# Antibody Fv designs against a release factor glutamine methyltransferase domain

The binder covers a largely charged surface of short helices and loops, with a few exposed hydrophobic side chains. The target is a release factor glutamine methyltransferase N-terminal domain-containing protein from a Verrucomicrobiota bacterium, possibly just one domain of it. All structures here are models, so every effect on binding is a prediction, not a measurement.

Target: MTMTVLEVLQATTAYFNKRNIENPRLNAEHLLAHVLDQRRIELYLEFERKLSETELAPLRDLVKRRGGSAAGNGRTRRVLEI

Starting Fv: VH: DVQLQESGPSLVKPSQTLSLTCSVTGDSIRIRFWSWIRKFPGNRLEYMGYVNTDGIAHYNPSLKSRISITRDTSKNQYYLDLNSVTTEDTATYYCANRRGVYWGQGTLVTVSA VL: DIVLTQSPATLSVTPGNSVSLSCRASQSVGKSLHWYQQKSHESPRLLIKAASSLASGIPSRFSGSGSGTDFTLSINSVETEDFGMYFCQQSYEDPITFGGGTKLEIK

Modelled complex:
Amino acid sequence: MTMTVLEVLQATTAYFNKRNIENPRLNAEHLLAHVLDQRRIELYLEFERKLSETELAPLRDLVKRRGGSAAGNGRTRRVLEI
Amino acid sequence: DVQLQESGPSLVKPSQTLSLTCSVTGDSIRIRFWSWIRKFPGNRLEYMGYVNTDGIAHYNPSLKSRISITRDTSKNQYYLDLNSVTTEDTATYYCANRRGVYWGQGTLVTVSA
Amino acid sequence: DIVLTQSPATLSVTPGNSVSLSCRASQSVGKSLHWYQQKSHESPRLLIKAASSLASGIPSRFSGSGSGTDFTLSINSVETEDFGMYFCQQSYEDPITFGGGTKLEIK
């Protein structure tokens, strides 16, 4: 199942919200923009763009780290695989 | 200042492997996705593939299993290997970051007997 | 594969006039359409990202518009340094593909 930019942002935001990360949507946007080497405005313009597994894999590691050290191996992947 | 420079042979014989190096200065290659693009005679551009920040590559299916893109973070370099070349692989080869902001100068590779 | 068709193939313009270059995609690419300039013996130069986002360092006389299948690059008051090739590129779906280019030349 291929996720779009918007779907990844929504899933990451939900994960951060459950982990009590402050400003969960803004944090998700900064992280994805960093991973994709894009400006945030470019993300908004490209909400419908499909992200490949090669693009998504590095994001999972960063999402896990920002969600906290207790996020453990593999749980970030399950959140994004919904 | 991020700078990219391609290096490698300018002439390769058919059936051999074309091997190129992109040397990057001014930034660590670990933090970006890095690409190879080629321009054929007649101004046709082809996106060959890229390597992500984990070192995992993604390739244009048109190159099937002939292509390999790898990197060496200790040398701040990434590489293109294209196996079993033919004269149809004659092109100017560019390295670039995936976003397309930084480009090397390009290197012409001729495949000829 | 998504095919990008650029028109016209060649566009002749007198400096100071404005032009529009067209890129049409064989299926919707949303706004994942980018524009490059390439002058003779130079590397491609990113002009517009995501249909309309001007790249850093690019003069404001360049602008982009469109979504879905029809995209336009506009150059207001063309300058002599603007002559060369212009390519569109989509990143919506693998494989990433380029258009065939438009040559902008002096009239």

Numbering runs sequentially along each chain. Binder residues are marked VH or VL, and the starting Fv is the first working design.

## 1. VH Y50L

VH Y50, in CDR-H2, hydrogen-bonds to target S52 and rests against T54. Variant Y50L shows a predicted loss in affinity and is set aside. Leucine only grazes T54, and VH R99 loses its salt bridge to target E42. Tyrosine's reach and hydroxyl probably both matter here.

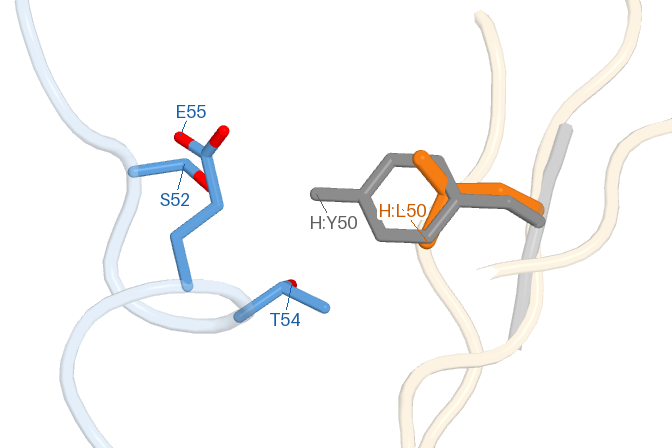
VH Y50L near target S52, T54 and E55, with the old side chain gray, the new one orange and target residues blue. Throughout, dashed lines are the polar contacts of just the one model drawn; a bond that most other predictions lack is treated as absent in the text.

## 2. VH N52V

VH N52, in the same loop, hydrogen-bonds to the backbone of target T54 and contacts T54 and P58. Predicted affinity goes down with valine, so asparagine stays. Valine keeps only the T54 packing. Its side chain cannot hydrogen-bond, which likely removes an anchor on this helix.

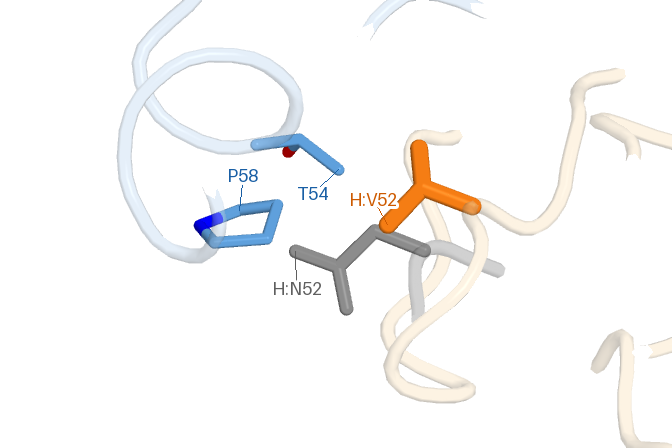
VH N52V with target T54 and P58.

## 3. VH F33S and VL A50L

VH F33 (CDR-H1) lies against target E55 and P58, and VL A50 (CDR-L2) against L45 and E46. The double variant is predicted to be a far weaker binder than the working design and is dropped. It has no reliable modeled pose. Losing a ring and crowding a small site are both plausible causes, but they cannot be separated.

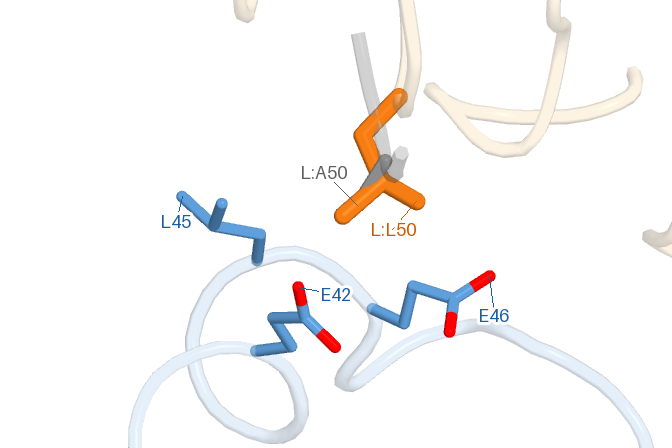
VL A50L with target E42, L45 and E46.

## 4. VH I31S

VH I31, in CDR-H1, has no stable contact with the target. Variant I31S shows a predicted gain in affinity and becomes the working design. Serine makes no stable contact either. Elsewhere, VH R99 gains a salt bridge to target E46, while VL S53 loses its hydrogen bond to R39. The effect is presumably indirect, as the contacts do not clearly explain it.

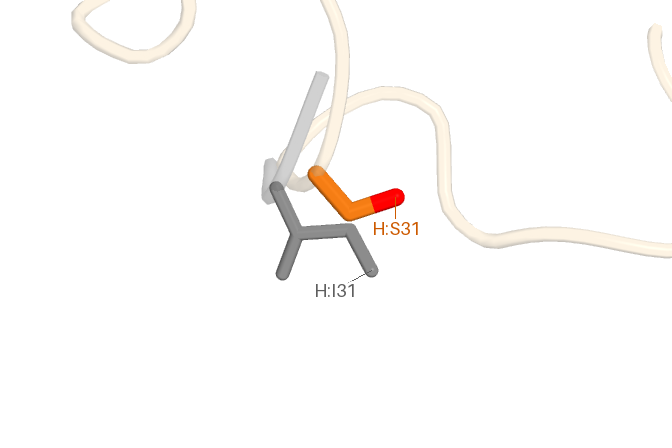
VH I31S, with no target residue close enough to draw.

## 5. VL E93Q

VL E93, in CDR-L3, packs against target K50 and forms a salt bridge with it. Predicted affinity goes up, and the swap is carried forward. Glutamine has no stable contact in this model, while VH R99 trades its E46 salt bridge for a hydrogen bond to the target D37 backbone. Removing negative charge near an acidic surface may help, but the cause is unclear.

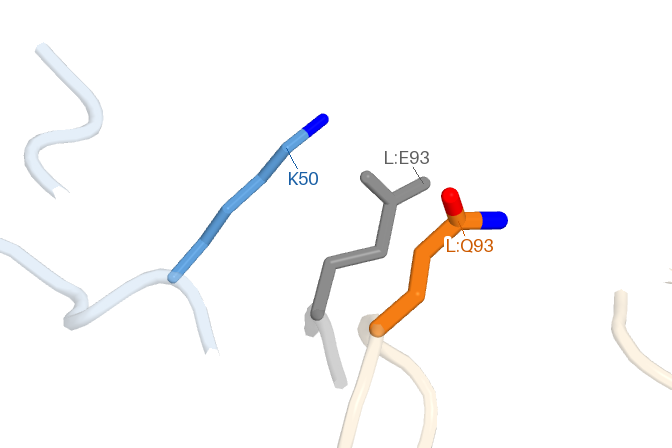
VL E93Q with target K50.

## 6. VH I56N and VL H34Y

VH I56 (CDR-H2) just brushes target T54, and VL H34 (CDR-L1) just brushes E46. This variant is the stronger predicted binder, and both swaps join the working design. VH N56 remains marginal, whereas VL Y34 packs against E46 and hydrogen-bonds to it. The longer tyrosine can offer its hydroxyl to the carboxylate, a plausible source of the gain, though the swaps are not tested separately.

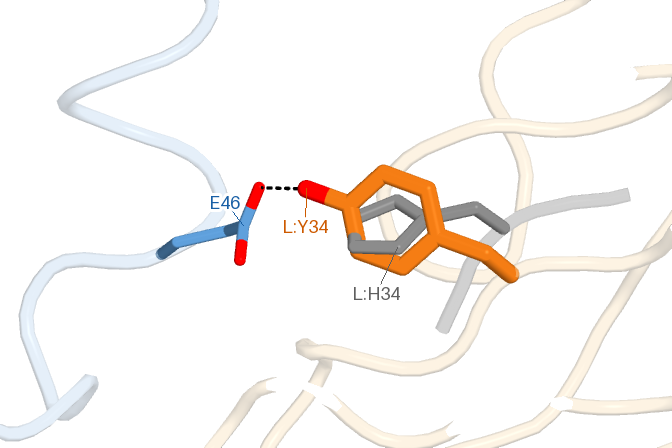
VL H34Y with target E46.

## 7. VH N56A

VH N56 makes only glancing contact with target T54. Variant N56A shows essentially no change in predicted affinity, so asparagine stays. Alanine is just as peripheral, and nearby VH H58 gains a hydrogen bond to T54. The asparagine amide appears to contribute little.

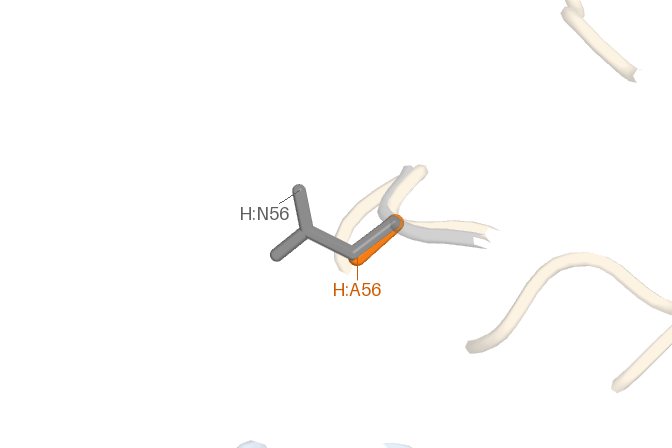
VH N56A, with no target residue near enough to show.

## 8. VL S32G

VL S32, in CDR-L1, hydrogen-bonds to target E46 and sits against R49. Predicted affinity falls sharply, and the swap is discarded. Glycine loses both interactions and scarcely reaches E46. The serine hydroxyl is probably an important partner for that carboxylate, and glycine may also loosen the loop.

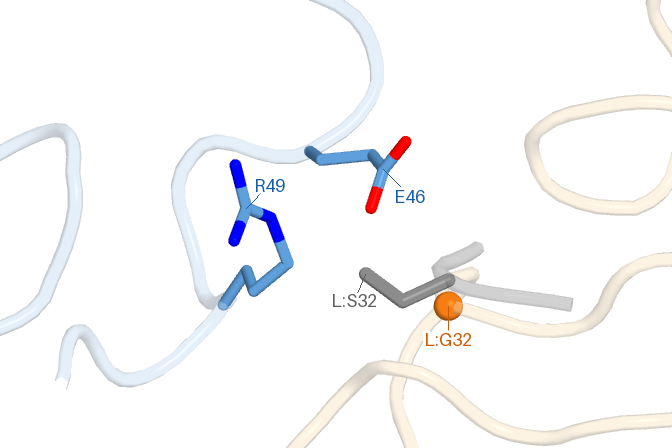
VL S32G with target E46 and R49.

## 9. VH Y50H and VH R99N

VH Y50 contacts target S52 and T54. VH R99, in CDR-H3, lies along D37 and Q38 and forms a salt bridge with E42. The variant is expected to bind far more weakly than the working design and is not kept. No dependable pose emerges. Both side chains get shorter and a positive charge facing acidic residues disappears, but neither swap can be singled out.

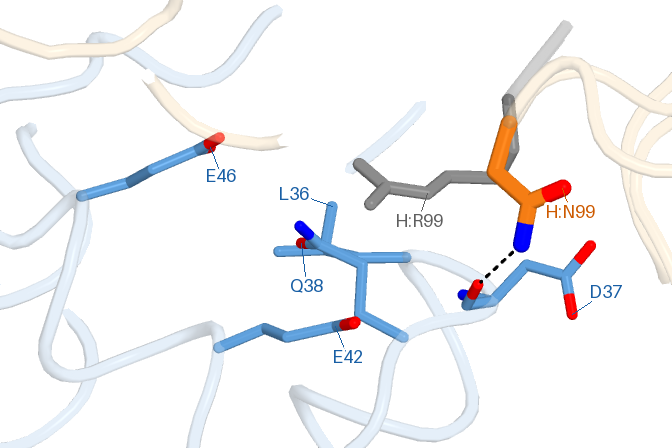
VH R99N with target L36, D37, Q38, E42 and E46.

## 10. VL Y34G and VL A50L

VL Y34 packs against and hydrogen-bonds to target E46, while VL A50 touches L45 and E46. The pair shows a large predicted loss in affinity and is set aside. Glycine makes no stable contact. Leucine extends its packing to E42, but VL S32 loses its bond to E46. Stripping two hydrogen bonds from that glutamate likely outweighs the added packing.

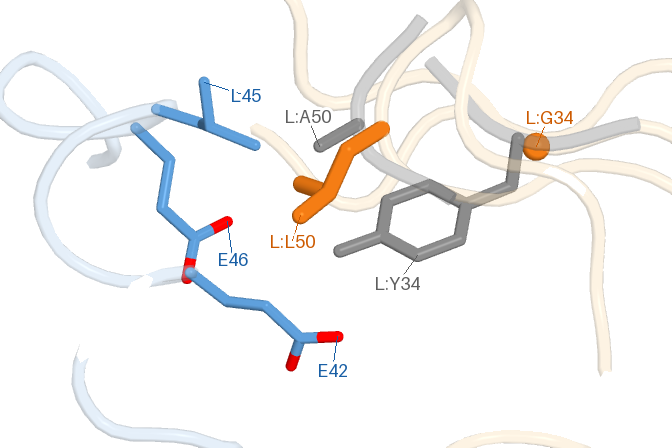
VL A50L and Y34G with target E42, L45 and E46.

## 11. VL K49R and VL A50W

Framework residue VL K49 forms a salt bridge with target E42 and lies near the like-charged R39. VL A50 rests on L45 and E46. Predicted affinity drops steeply, and neither swap is kept. Arginine reproduces the lysine's contacts. Tryptophan packs against E42, L45 and E46 and hydrogen-bonds to E46, but VL S32 and Y34 both lose their bonds to it. The bulky ring may displace better partners, although its effect is not isolated.

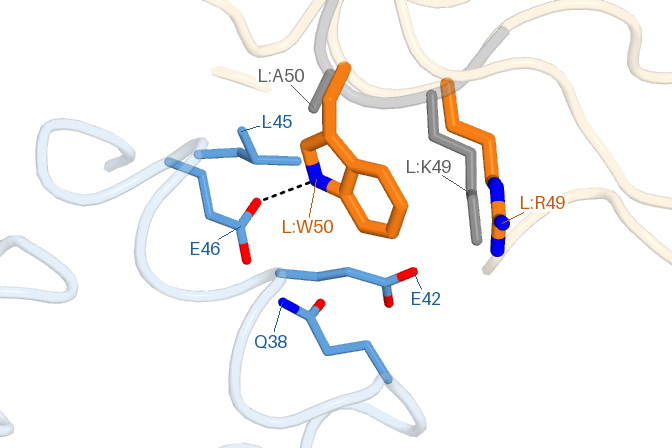
VL A50W and K49R with target Q38, E42, L45 and E46.

## 12. VL S32I

VL S32 donates a hydrogen bond to target E46 and touches R49. The isoleucine variant is the weaker predicted binder, so serine stays. Isoleucine packs against both residues without hydrogen-bonding, and VL Y34, A50 and Y92 each lose some packing. The loss is smaller than with glycine, suggesting that filling the space only partly makes up for the hydroxyl.

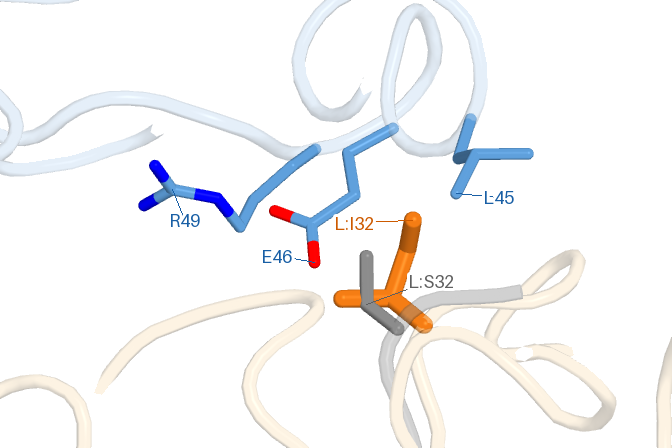
VL S32I with target L45, E46 and R49.

## 13. VL Y34R

VL Y34 meets target E46 with both packing and a hydrogen bond. Variant Y34R shows a large predicted loss in affinity and is dropped. Arginine could in principle pair with E46, but the binder shifts and the new side chain only skims D37. Packing against target Q38, R49 and P58 also suffers. Tyrosine's shape seems to suit this site better than a long, flexible cation.

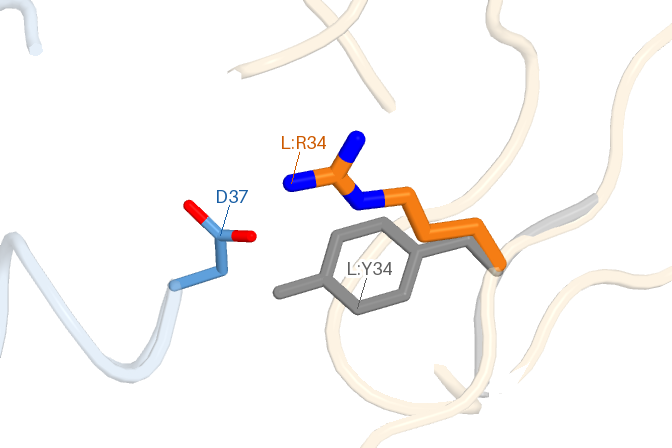
VL Y34R with target D37, the old binder overlaid on the new pose.

## 14. VH D54I

VH D54, in CDR-H2, rests against target P58. Predicted affinity stays about level, and the working design is unchanged. Isoleucine contacts both A57 and P58, and VH F33 gains packing against V35. The extra hydrophobic contact brings no clear benefit, perhaps because this edge of the interface stays exposed to water.

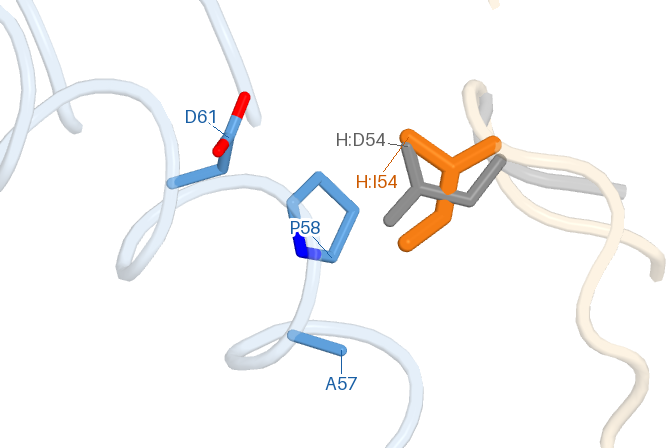
VH D54I with target A57, P58 and D61.

## 15. VH F33Y and VL Y92F

VH F33 lies against target E55 and P58. VL Y92, in CDR-L3, packs along E48, R49 and K50, with a backbone-to-backbone hydrogen bond to K50. This variant is predicted to bind more strongly than the working design and replaces it. VL F92 keeps all those contacts without the hydroxyl. VH Y33 keeps its packing and adds a hydrogen bond to the E55 backbone, as does VH Y50. These bonds may explain the gain, though the swaps are only tested together.

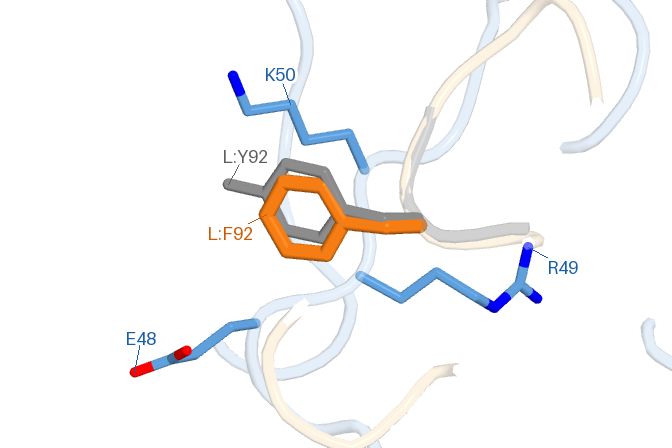
VL Y92F with target E48, R49 and K50.

## The resulting Fv

Design 15 is the best overall, with a confidently modeled interface and far better predicted binding than the start. It carries VH I31S, F33Y and I56N, and VL H34Y, Y92F and E93Q.

Final Fv: VH: DVQLQESGPSLVKPSQTLSLTCSVTGDSIRSRYWSWIRKFPGNRLEYMGYVNTDGNAHYNPSLKSRISITRDTSKNQYYLDLNSVTTEDTATYYCANRRGVYWGQGTLVTVSA VL: DIVLTQSPATLSVTPGNSVSLSCRASQSVGKSLYWYQQKSHESPRLLIKAASSLASGIPSRFSGSGSGTDFTLSINSVETEDFGMYFCQQSFQDPITFGGGTKLEIK

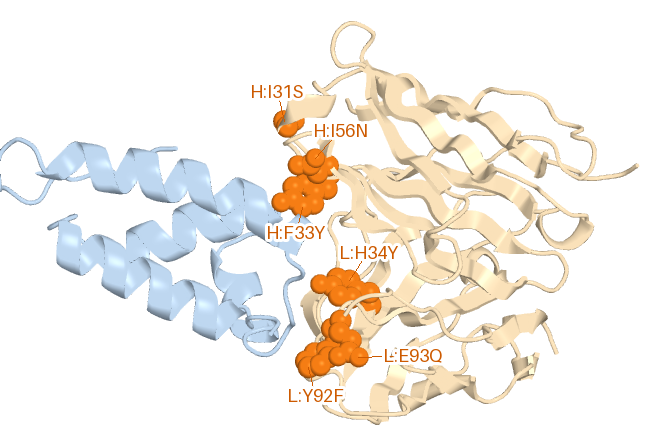
The final complex, with the target pale blue, the binder pale orange and side chains that differ from the start as orange spheres.

## What the target wants

The predictions favor well-placed hydrogen bonds over added bulk. Target E46 is central, taking hydroxyls from a small serine at VL 32 and a tyrosine at VL 34. Alanine at neighboring VL 50 appears to leave room for both.

From target S52 to P58, the models favor tyrosine at VH 50, asparagine at VH 52 and an aromatic at VH 33, with tyrosine in the best design. A ring at VL 92 covers target E48 to K50, and neutral VL Q93 suffices beside K50, hydrogen-bonding to it in the final model. VH R32, VH R98 and VL K49 pair with target D37, E55 and E42, although those salt bridges are not individually tested. VH 54 and 56 tolerate the swaps tried, and VH 31 does better with serine than isoleucine.

The predictions argue against removing the hydrogen bonds at VH 50, VH 52 and VL 32, and against arginine at VL 34. Enlarging VL 50 is also suspect: it is only tried alongside other swaps, but every such design is predicted to bind far more weakly.